The target was an aspartyl-phosphate phosphatase of the Spo0E family from *Sulfobacillus*, and the sequence used may be one domain of it. Phosphatases of this family help control sporulation in bacteria.

Target sequence: MMSPLKSVAEYHRAIERIRILQGVLDTLAKMKGNMDPDVLAVSQEIDLYIVRVQQYWQSQCQKGAM

The binder was a nanobody, numbered here straight along its chain rather than by an antibody scheme.

Starting design: QVQLVESGGGLVQAGGSLRLSCAASGAISSIKQMTWFRQAPGKEREFVAAVQLDDGSTTYLPSVKGRFTISRDNAKNTVYLQMSSLKPEDTAVYYCGGSTRPFSFSASSYDYWGQGTQVTVSS

Here is the predicted structure of the unmutated complex.
């Protein structure tokens, strides 16, 4: 799976990737329906990025780097 | 003012490979994204793979991810789709689209289209 985010640059790229994948998700869901395997796969990928972003913030709070 | 020409389609057995090409010419400086779509009989054009022309980032339909690779050659204004591990469900007319907007995944948002190239995967 994906490795933890280690920099502000990686964090910003993860946020941008989430935005891109949300556009893909909206398009595919409209065309193929919410239960389509491709739609579910995009939704799952978005969730993985969200977890990475949340873990990055948690690690930054522990380091006092906010 | 923008011309897109696809090539490389054909008949191939399941498990085989093909490489599609999309050569762009004309007033291409306004294009931000090049994308492959496919259309099976009786279906709408479906997003397959896209590349952003500014930074080279790529996005794939999950069911082709790991099997198909989109790439570009800026010197030739050509985008490629390398298809491997082909399945009968990949059978379709493949279209190259050019968008003046980045991150466009709906066929209705595309400004320029090629004529299409047929890919047929036999079992």
């Amino acid at each position: 799976m994906m490795s933890p985010l280690k920099s502000v640059a990686e964090y910003h790229r993860a946020i941008e990737r989430i935005r891109i994948l949300q556009g893909v998700l909206d398009t595919l869901a409209k065309m193929k329906g919410n239960m389509d395997p491709d739609v579910l796969a995009v939704s799952q990928e978005i969730d993985l990025y969200i977890v990475r972003v949340q873990q990055y913030w948690q690690s930054q709070c522990q380091k006092g780097a906010m | 003012q923008v011309q897109l020409v696809e090539s490389g389609g054909g008949l191939v057995q399941a498990g085989g490979s093909l490489r599609l090409s999309c050569a762009a010419s004309g007033a291409i400086s306004s294009i931000k994204q090049m994308t492959w779509f496919r259309q099976a009989p009786g279906k709408e054009r479906e997003f397959v793979a896209a590349v952003q022309l500014d930074d080279g980032s790529t996005t794939y339909l999950p069911s082709v991810k790991g099997r198909f690779t989109i790439s570009r050659d800026n010197a030739k204004n050509t985008v490629y789709l390398q298809m491997s591990s082909l399945k009968p469900e990949d059978t379709a007319v493949y279209y190259c689209g050019g968008s003046t907007r980045p991150f466009s995944f709906s066929a209705s948002s595309y400004d320029y289209w090629g004529q299409g190239t047929q890919v047929t995967v036999s079992s």

Everything below about structure and binding was computed, not measured, so whether any of these designs really binds is unknown.

In its predicted pose, the starting nanobody lay against helical parts of the target. Two CDR3 side chains met a mostly greasy patch: binder Phe103 packed on target Ile20, and binder Phe105 on Ile20, Gly23, Val24 and Thr27. In CDR2, Thr58 (through its backbone) and Thr59 hydrogen-bonded to target Arg17. The framework covered the rest. Glu46 packed on Met31 and paired with Lys32, though it also sat near the like-charged Asp38. Leu61 packed on Leu28 and Asp38, Pro62 on Asp38, Ala41 and Val42. Ser63 hydrogen-bonded to Asp38, and Lys65 formed a salt bridge with Glu45 while lying near the like-charged Arg17.

Each round below changed the best design so far, called the reference.

### Round 1: S109N

Ser109 sat in CDR3 and had no steady contact with the target. The mutation swapped one small polar side chain for a somewhat larger one.

The binding assessed in this round was that of the S109N variant, and it was predicted to be stronger than the reference's. S109N became part of the reference.

Asn109 made no steady target contact either, so the contacts do not explain the gain.

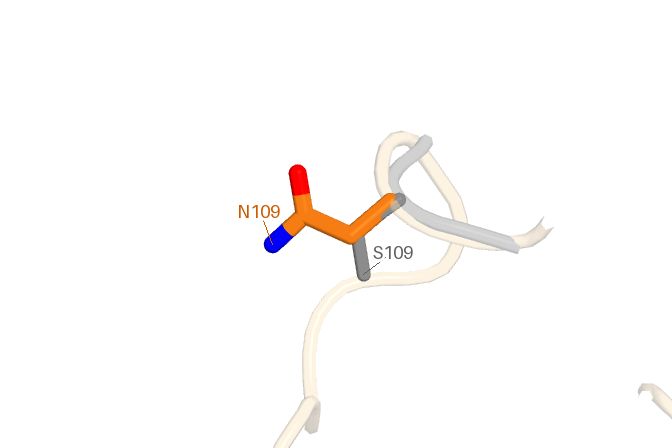
Close-up of S109N, with the old side chain in gray and the new one in orange; no target residue, which would be blue, is close enough to be drawn. Throughout, dashed lines are the polar contacts of just the one model drawn; the description keeps to bonds found in a majority of the models.

### Round 2: S57W

Ser57, in CDR2, had no steady target contact, although its neighbors Thr58 and Thr59 both bonded to Arg17. The mutation put a large aromatic side chain in place of a very small one.

S57W: by prediction, a far worse binder. The reference stayed as it was.

The model gave no trustworthy placement for Trp57, so no new contacts can be read. Its sheer bulk may have been hard to fit beside the target.

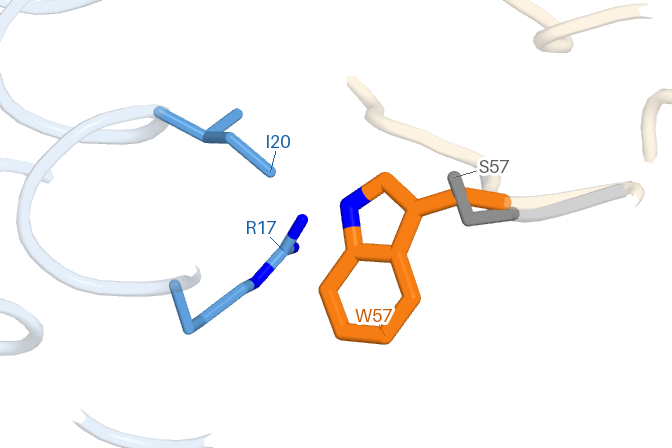
Close-up of S57W, laid onto the earlier design's pose, with target residues Arg17 and Ile20.

### Round 3: P102K

Pro102 stood in CDR3 next to Phe103 and did not steadily touch the target itself. Lysine brought a long, positively charged side chain to the position.

P102K was the mutation whose consequences for binding were examined here: predicted binding worsened by a wide margin. It was not kept.

Lys102 could not be placed with confidence, and the old contacts offer no explanation. One possibility is that a charge was unwelcome beside the greasy part of the loop.

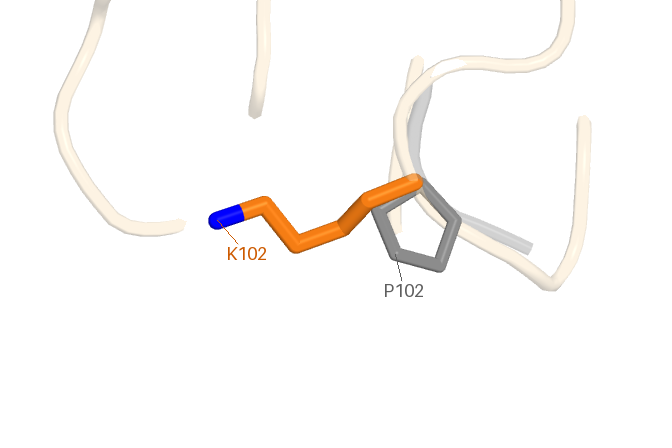
Close-up of P102K, laid onto the earlier design's pose; no target residue is close enough to be drawn.

### Round 4: F105Y

Phe105, in CDR3, packed on target residues Ile20, Gly23, Val24 and Thr27. Tyrosine kept the aromatic ring and added a hydroxyl.

The F105Y variant was likely to bind the target less avidly than the reference, and the reference went forward unchanged.

The pose around Tyr105 was too uncertain to list contacts. The likely reason is the added polarity in a mostly nonpolar setting.

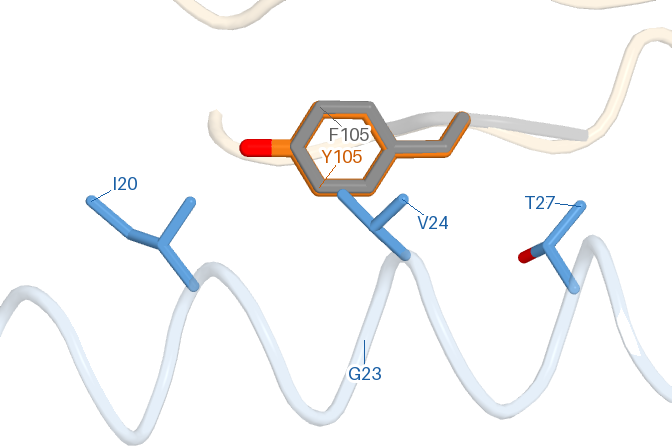
Close-up of F105Y, with target residues Ile20, Gly23, Val24 and Thr27.

### Round 5: T59S + F103L

Two mutations came together. Thr59 in CDR2 hydrogen-bonded to target Arg17, and Phe103 in CDR3 packed on Ile20. Serine kept a hydroxyl at 59, while leucine kept a greasy side chain at 103 but gave up the ring.

The T59S + F103L variant was a drop: it was predicted to bind the target far worse. Neither mutation was carried on.

Neither new side chain had a dependable position. Losing the aromatic surface at 103 may have mattered, but the round cannot separate the two changes.

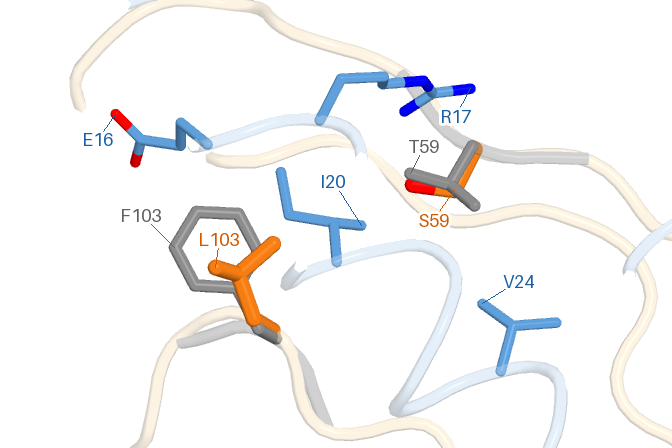
Close-up of T59S + F103L, laid onto the earlier design's pose, with target residues Glu16, Arg17, Ile20 and Val24.

### Round 6: T58W + F103K

Thr58 in CDR2 reached target Arg17 through its backbone, and Phe103 packed on Ile20. The pair of mutations placed a bulky aromatic at 58 and a charged, flexible chain at 103.

Per the model, binding after T58W + F103K, relative to the reference, moved sharply downward. The reference was retained.

No contacts could be assigned reliably to Trp58 or Lys103. Lysine is a poor substitute for a greasy ring against isoleucine, and tryptophan's size may also have hurt; the shares are unknown.

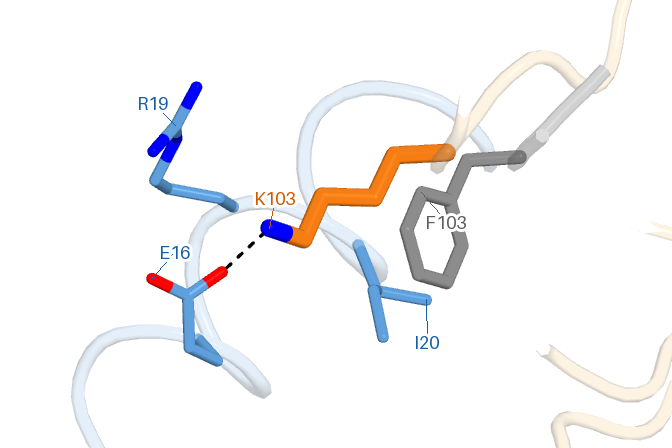
Close-up of the F103K part of T58W + F103K, with target residues Glu16, Arg19 and Ile20.

### Round 7: F105L

Phe105 still packed on Ile20, Gly23, Val24 and Thr27 of the target. Leucine preserved the greasy character but was smaller and had no ring.

The binding assessed here was that of the F105L variant, and it was predicted to be far weaker than the reference's. Phe105 stayed.

Leu105 had no settled pose to read contacts from. A smaller side chain without a flat ring probably covered this patch less well.

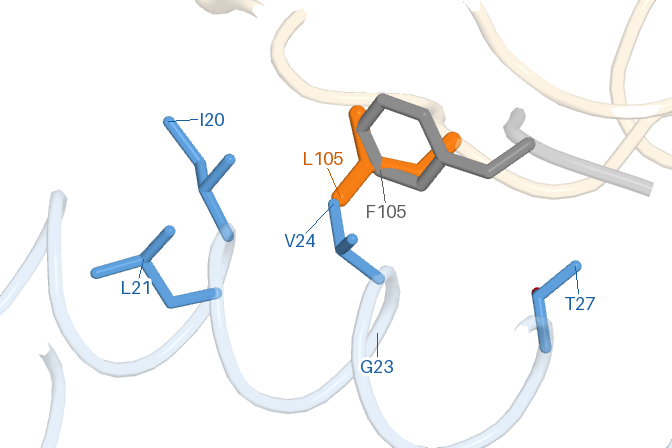
Close-up of F105L, with target residues Ile20, Leu21, Gly23, Val24 and Thr27.

### Round 8: F103H + F105Q

This round altered both CDR3 phenylalanines: Phe103, on target Ile20, and Phe105, on Ile20, Gly23, Val24 and Thr27. Histidine is a more polar ring, and glutamine is polar with no ring.

F103H + F105Q: a far worse binder, as predicted. Both phenylalanines remained in the reference.

The model was unsure where either replacement sat. Trading two greasy side chains for polar ones plausibly weakened the packing, though the round does not show which swap cost more.

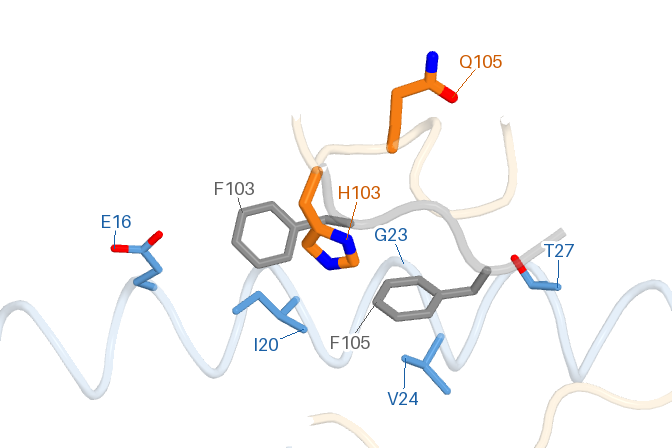
Close-up of F103H + F105Q, laid onto the earlier design's pose, with target residues Glu16, Ile20, Gly23, Val24 and Thr27.

### Round 9: Q52F + F103Y

Gln52 in CDR2 had no steady target contact, while Phe103 in CDR3 packed on Ile20. The mutations introduced a greasy ring at 52 and a hydroxyl at 103.

Q52F + F103Y was the change whose consequences for binding were examined here: predicted binding improved. Both mutations entered the reference.

Phe52 now packed on target Ile20. Tyr103 kept its hold on Ile20 and added a hydrogen bond to Glu16. Thr59 also came to pack on Ile20, while Phe105 let go of that residue. Extra aromatic cover and a polar partner for Glu16 both fit the gain, but their shares cannot be told apart.

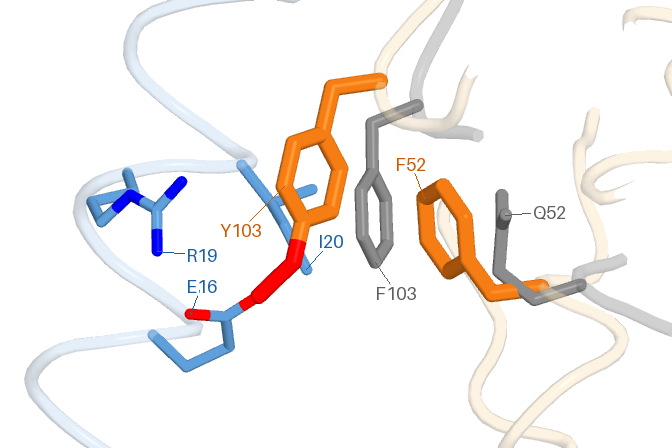
Close-up of Q52F + F103Y, with target residues Glu16, Arg19 and Ile20.

### Round 10: S57W

The swap at Ser57 was made again, now in the updated reference. Ser57 still had no steady target contact.

The S57W variant was likely to bind the target far less avidly than the reference, and was set aside.

This time Trp57 could be placed, packing on target Arg17, Ile20 and Leu21, and Phe105 regained Ile20. In exchange, Glu46 lost its packing on Met31, and Thr58 and Thr59 lost their hydrogen bonds to Arg17. The large ring probably displaced contacts that were already working.

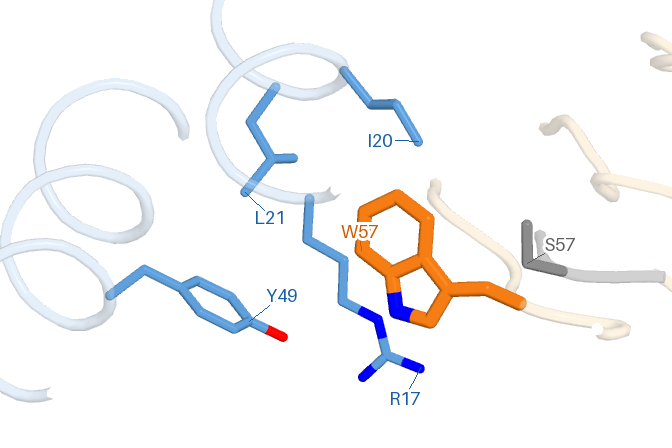
Close-up of S57W in the updated reference, with target residues Arg17, Ile20, Leu21 and Tyr49.

### Round 11: F105Y

Phe105 now packed on target Gly23, Val24 and Thr27. The mutation again added only a hydroxyl to the ring.

The F105Y variant was another drop, predicted to bind the target far worse. Phe105 was kept.

Tyr105 had no dependable pose, so the loss cannot be traced to particular contacts. Added polarity at a largely greasy spot remains the simplest inference.

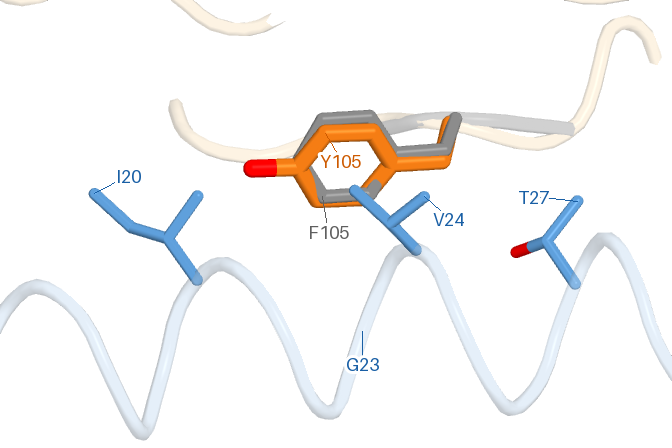
Close-up of F105Y in the updated reference, laid onto the earlier design's pose, with target residues Ile20, Gly23, Val24 and Thr27.

### Round 12: T59V

Thr59 in CDR2 hydrogen-bonded to target Arg17 and packed on Ile20. Valine is similar in size but has no hydroxyl, so it could keep the second contact but not the first.

Per the model, binding after T59V, relative to the reference, moved upward. Val59 joined the reference.

Val59 still packed on Ile20, and the bond to Arg17 was gone. A fully greasy side chain probably suited the isoleucine better, enough to outweigh the lost bond.

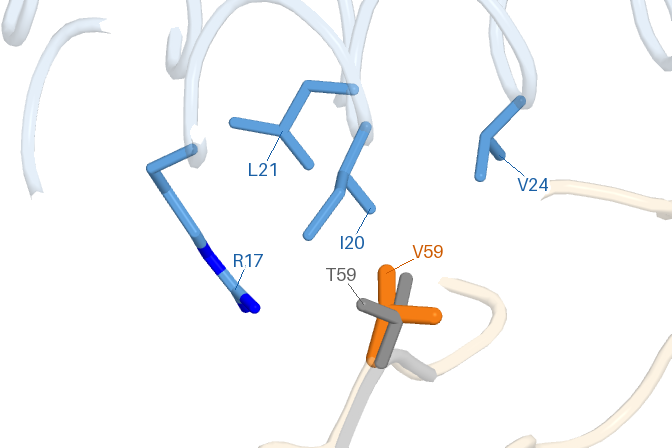
Close-up of T59V, with target residues Arg17, Ile20, Leu21 and Val24.

### Round 13: F52W + S106N

Phe52 in CDR2 packed on target Ile20, and Ser106 in CDR3 only grazed Thr27. Tryptophan enlarged the ring at 52, and asparagine lengthened the polar side chain at 106.

The binding assessed in this round was that of the F52W + S106N variant, and it was predicted to be far weaker than the reference's. Neither mutation was adopted.

Trp52 still packed on Ile20, and Asn106 still only grazed Thr27. The contacts therefore do not account for the loss. Added bulk may have strained the fit, at one position or both.

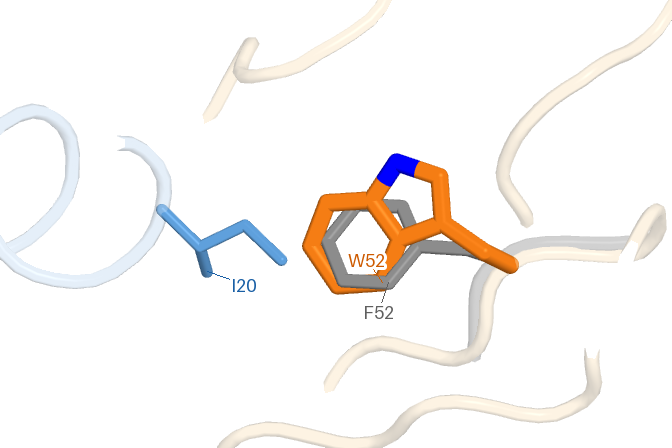
Close-up of the F52W part of F52W + S106N, with target residue Ile20.

### Round 14: S57W

Ser57 was replaced by tryptophan once more, now beside Val59. The serine itself still lacked any steady target contact.

S57W: again a far worse binder by prediction. Ser57 stayed.

Trp57 packed on target Arg13, Glu16, Arg17 and Ile20, a broad new set of contacts, with no others reported lost. The contacts alone do not explain the result; a cost of fitting so large a side chain is possible.

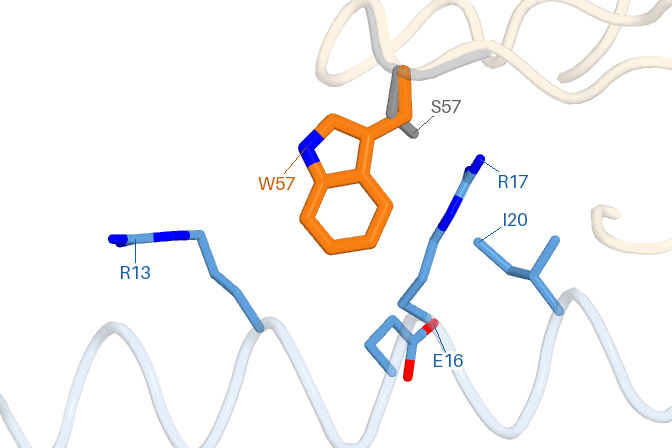
Close-up of S57W beside Val59, with target residues Arg13, Glu16, Arg17 and Ile20.

### Round 15: F105L

Phe105 packed on target Gly23, Val24 and Thr27. Leucine was tried there again, greasy but smaller and without a ring.

F105L was the mutation under examination here: predicted binding worsened greatly. The reference did not change.

Leu105 again lacked a trustworthy position. The missing aromatic surface is the likeliest cause.

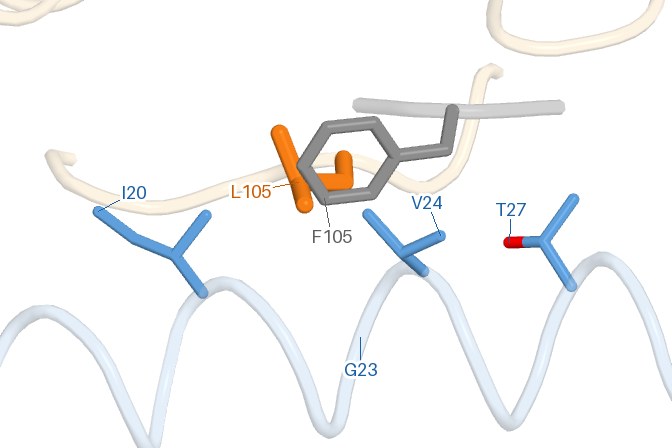
Close-up of F105L in the updated reference, with target residues Ile20, Gly23, Val24 and Thr27.

### Round 16: F52G + T58Q

Phe52 packed on target Ile20, and the backbone of Thr58 hydrogen-bonded to Arg17. Glycine removed the side chain at 52, while glutamine put a longer polar one at 58.

The F52G + T58Q variant was likely to bind the target far less avidly than the reference, which was left alone.

Gly52 made no steady target contact, whereas Gln58 kept the backbone bond to Arg17. Loss of the greasy ring on Ile20 is a plausible cause, but a cost from Gln58 cannot be excluded.

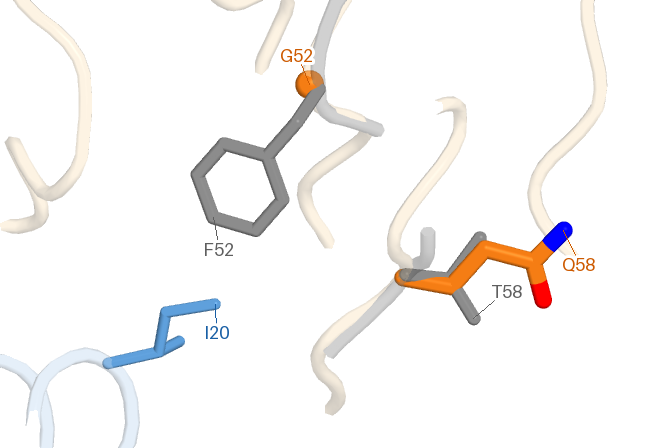
Close-up of F52G + T58Q, with target residue Ile20.

### Round 17: V59L

Val59 in CDR2 packed on target Ile20, and nearby framework residue Phe47 packed on Val24. Leucine is just as greasy but slightly larger.

The V59L variant was a drop, predicted to bind the target far worse. Val59 was retained.

Leu59 packed on Val24 instead of Ile20, and Phe47 lost its own contact with Val24. The extra size probably upset a close arrangement.

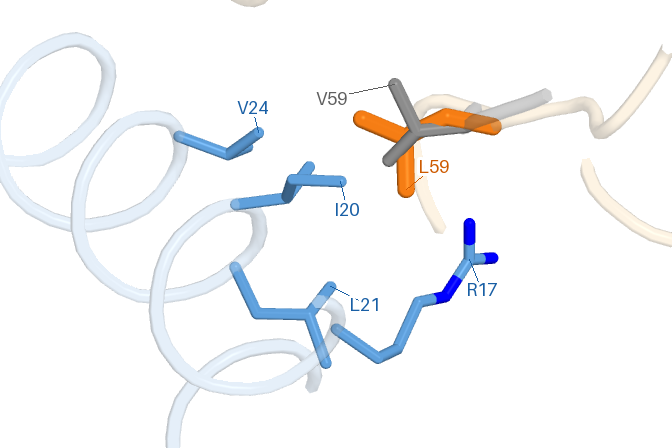
Close-up of V59L, with target residues Arg17, Ile20, Leu21 and Val24.

### Round 18: F105I

Phe105 packed on target Gly23, Val24 and Thr27. Isoleucine offered a greasy, branched side chain with no ring.

Per the model, binding after F105I, relative to the reference, moved far downward. Phe105 remained.

The placement of Ile105 was not reliable enough to give contacts. As with leucine, greasiness without an aromatic ring seemed insufficient here.

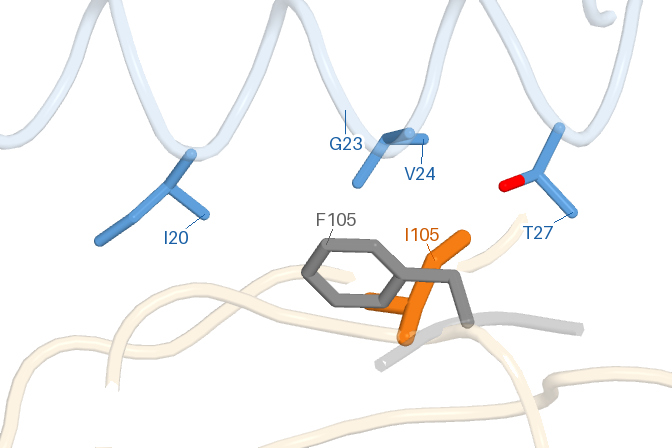
Close-up of F105I, with target residues Ile20, Gly23, Val24 and Thr27.

### Round 19: Y103G

Tyr103 in CDR3 hydrogen-bonded to target Glu16 and packed on Glu16, Arg19 and Ile20. Glycine took away the whole side chain.

The binding assessed here was that of the Y103G variant, and it was predicted to be weaker than the reference's. Tyr103 was kept.

Gly103 came no closer than a light touch on Gly23. Val59 gained packing on Val24, and the backbones of Phe105 and Ser106 gained hydrogen bonds to Thr27. These gains evidently did not make up, in the prediction, for the lost tyrosine contacts.

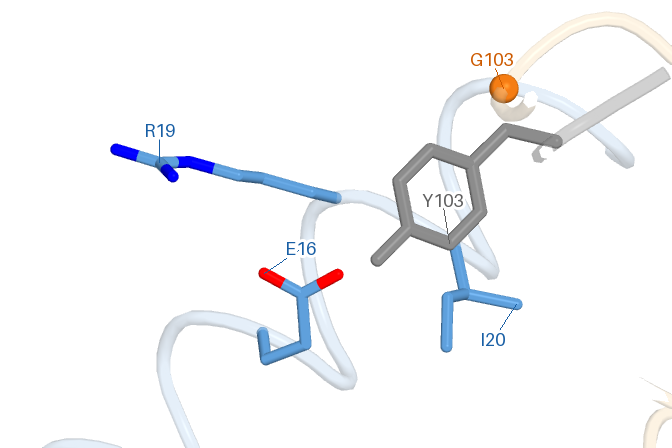
Close-up of Y103G, with target residues Glu16, Arg19 and Ile20.

### The final design

The overall best was the reference set in round 12, carrying S109N, Q52F, F103Y and T59V. It was predicted to bind far better than the starting design, with moderate confidence in its interface.

Final design: QVQLVESGGGLVQAGGSLRLSCAASGAISSIKQMTWFRQAPGKEREFVAAVFLDDGSTVYLPSVKGRFTISRDNAKNTVYLQMSSLKPEDTAVYYCGGSTRPYSFSASNYDYWGQGTQVTVSS

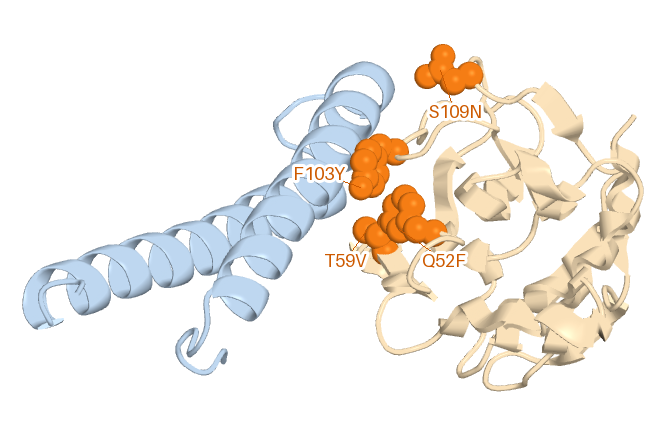
The whole final complex, with the target in pale blue, the binder in pale orange, and the side chains that differ from the start shown as orange spheres.

### What this target wants from a binder

The predictions favored a compact, greasy center around target Ile20, Val24 and Thr27, with polar contacts around it. Position 105 gave the firmest lesson: keep phenylalanine. Tyrosine, leucine and isoleucine each lost when tried alone, so this spot appears to need an aromatic ring without added polarity.

Position 103 favored tyrosine, which could pack on Ile20 and bond to Glu16. Removing its side chain lowered predicted binding, although the original gain came jointly with Q52F. At 52, phenylalanine looks suitable for covering Ile20, but every test there included a second mutation. Position 59 favored valine: greasy, and no larger, since leucine lost heavily.

Tryptophan at 57 is best avoided, having failed in three backgrounds even when it made new contacts. Lysine at 102 also fared badly. Asparagine at 109 helped for reasons the contacts do not show.

The framework contacts were never tested by mutation. Judged by the predicted pose alone, Leu61 and Pro62 should stay greasy, Ser63 should keep its hydrogen bonds to Asp38, and Lys65 its positive charge facing Glu45. Glu46 suits Lys32, but its closeness to Asp38 warns against adding more negative charge there.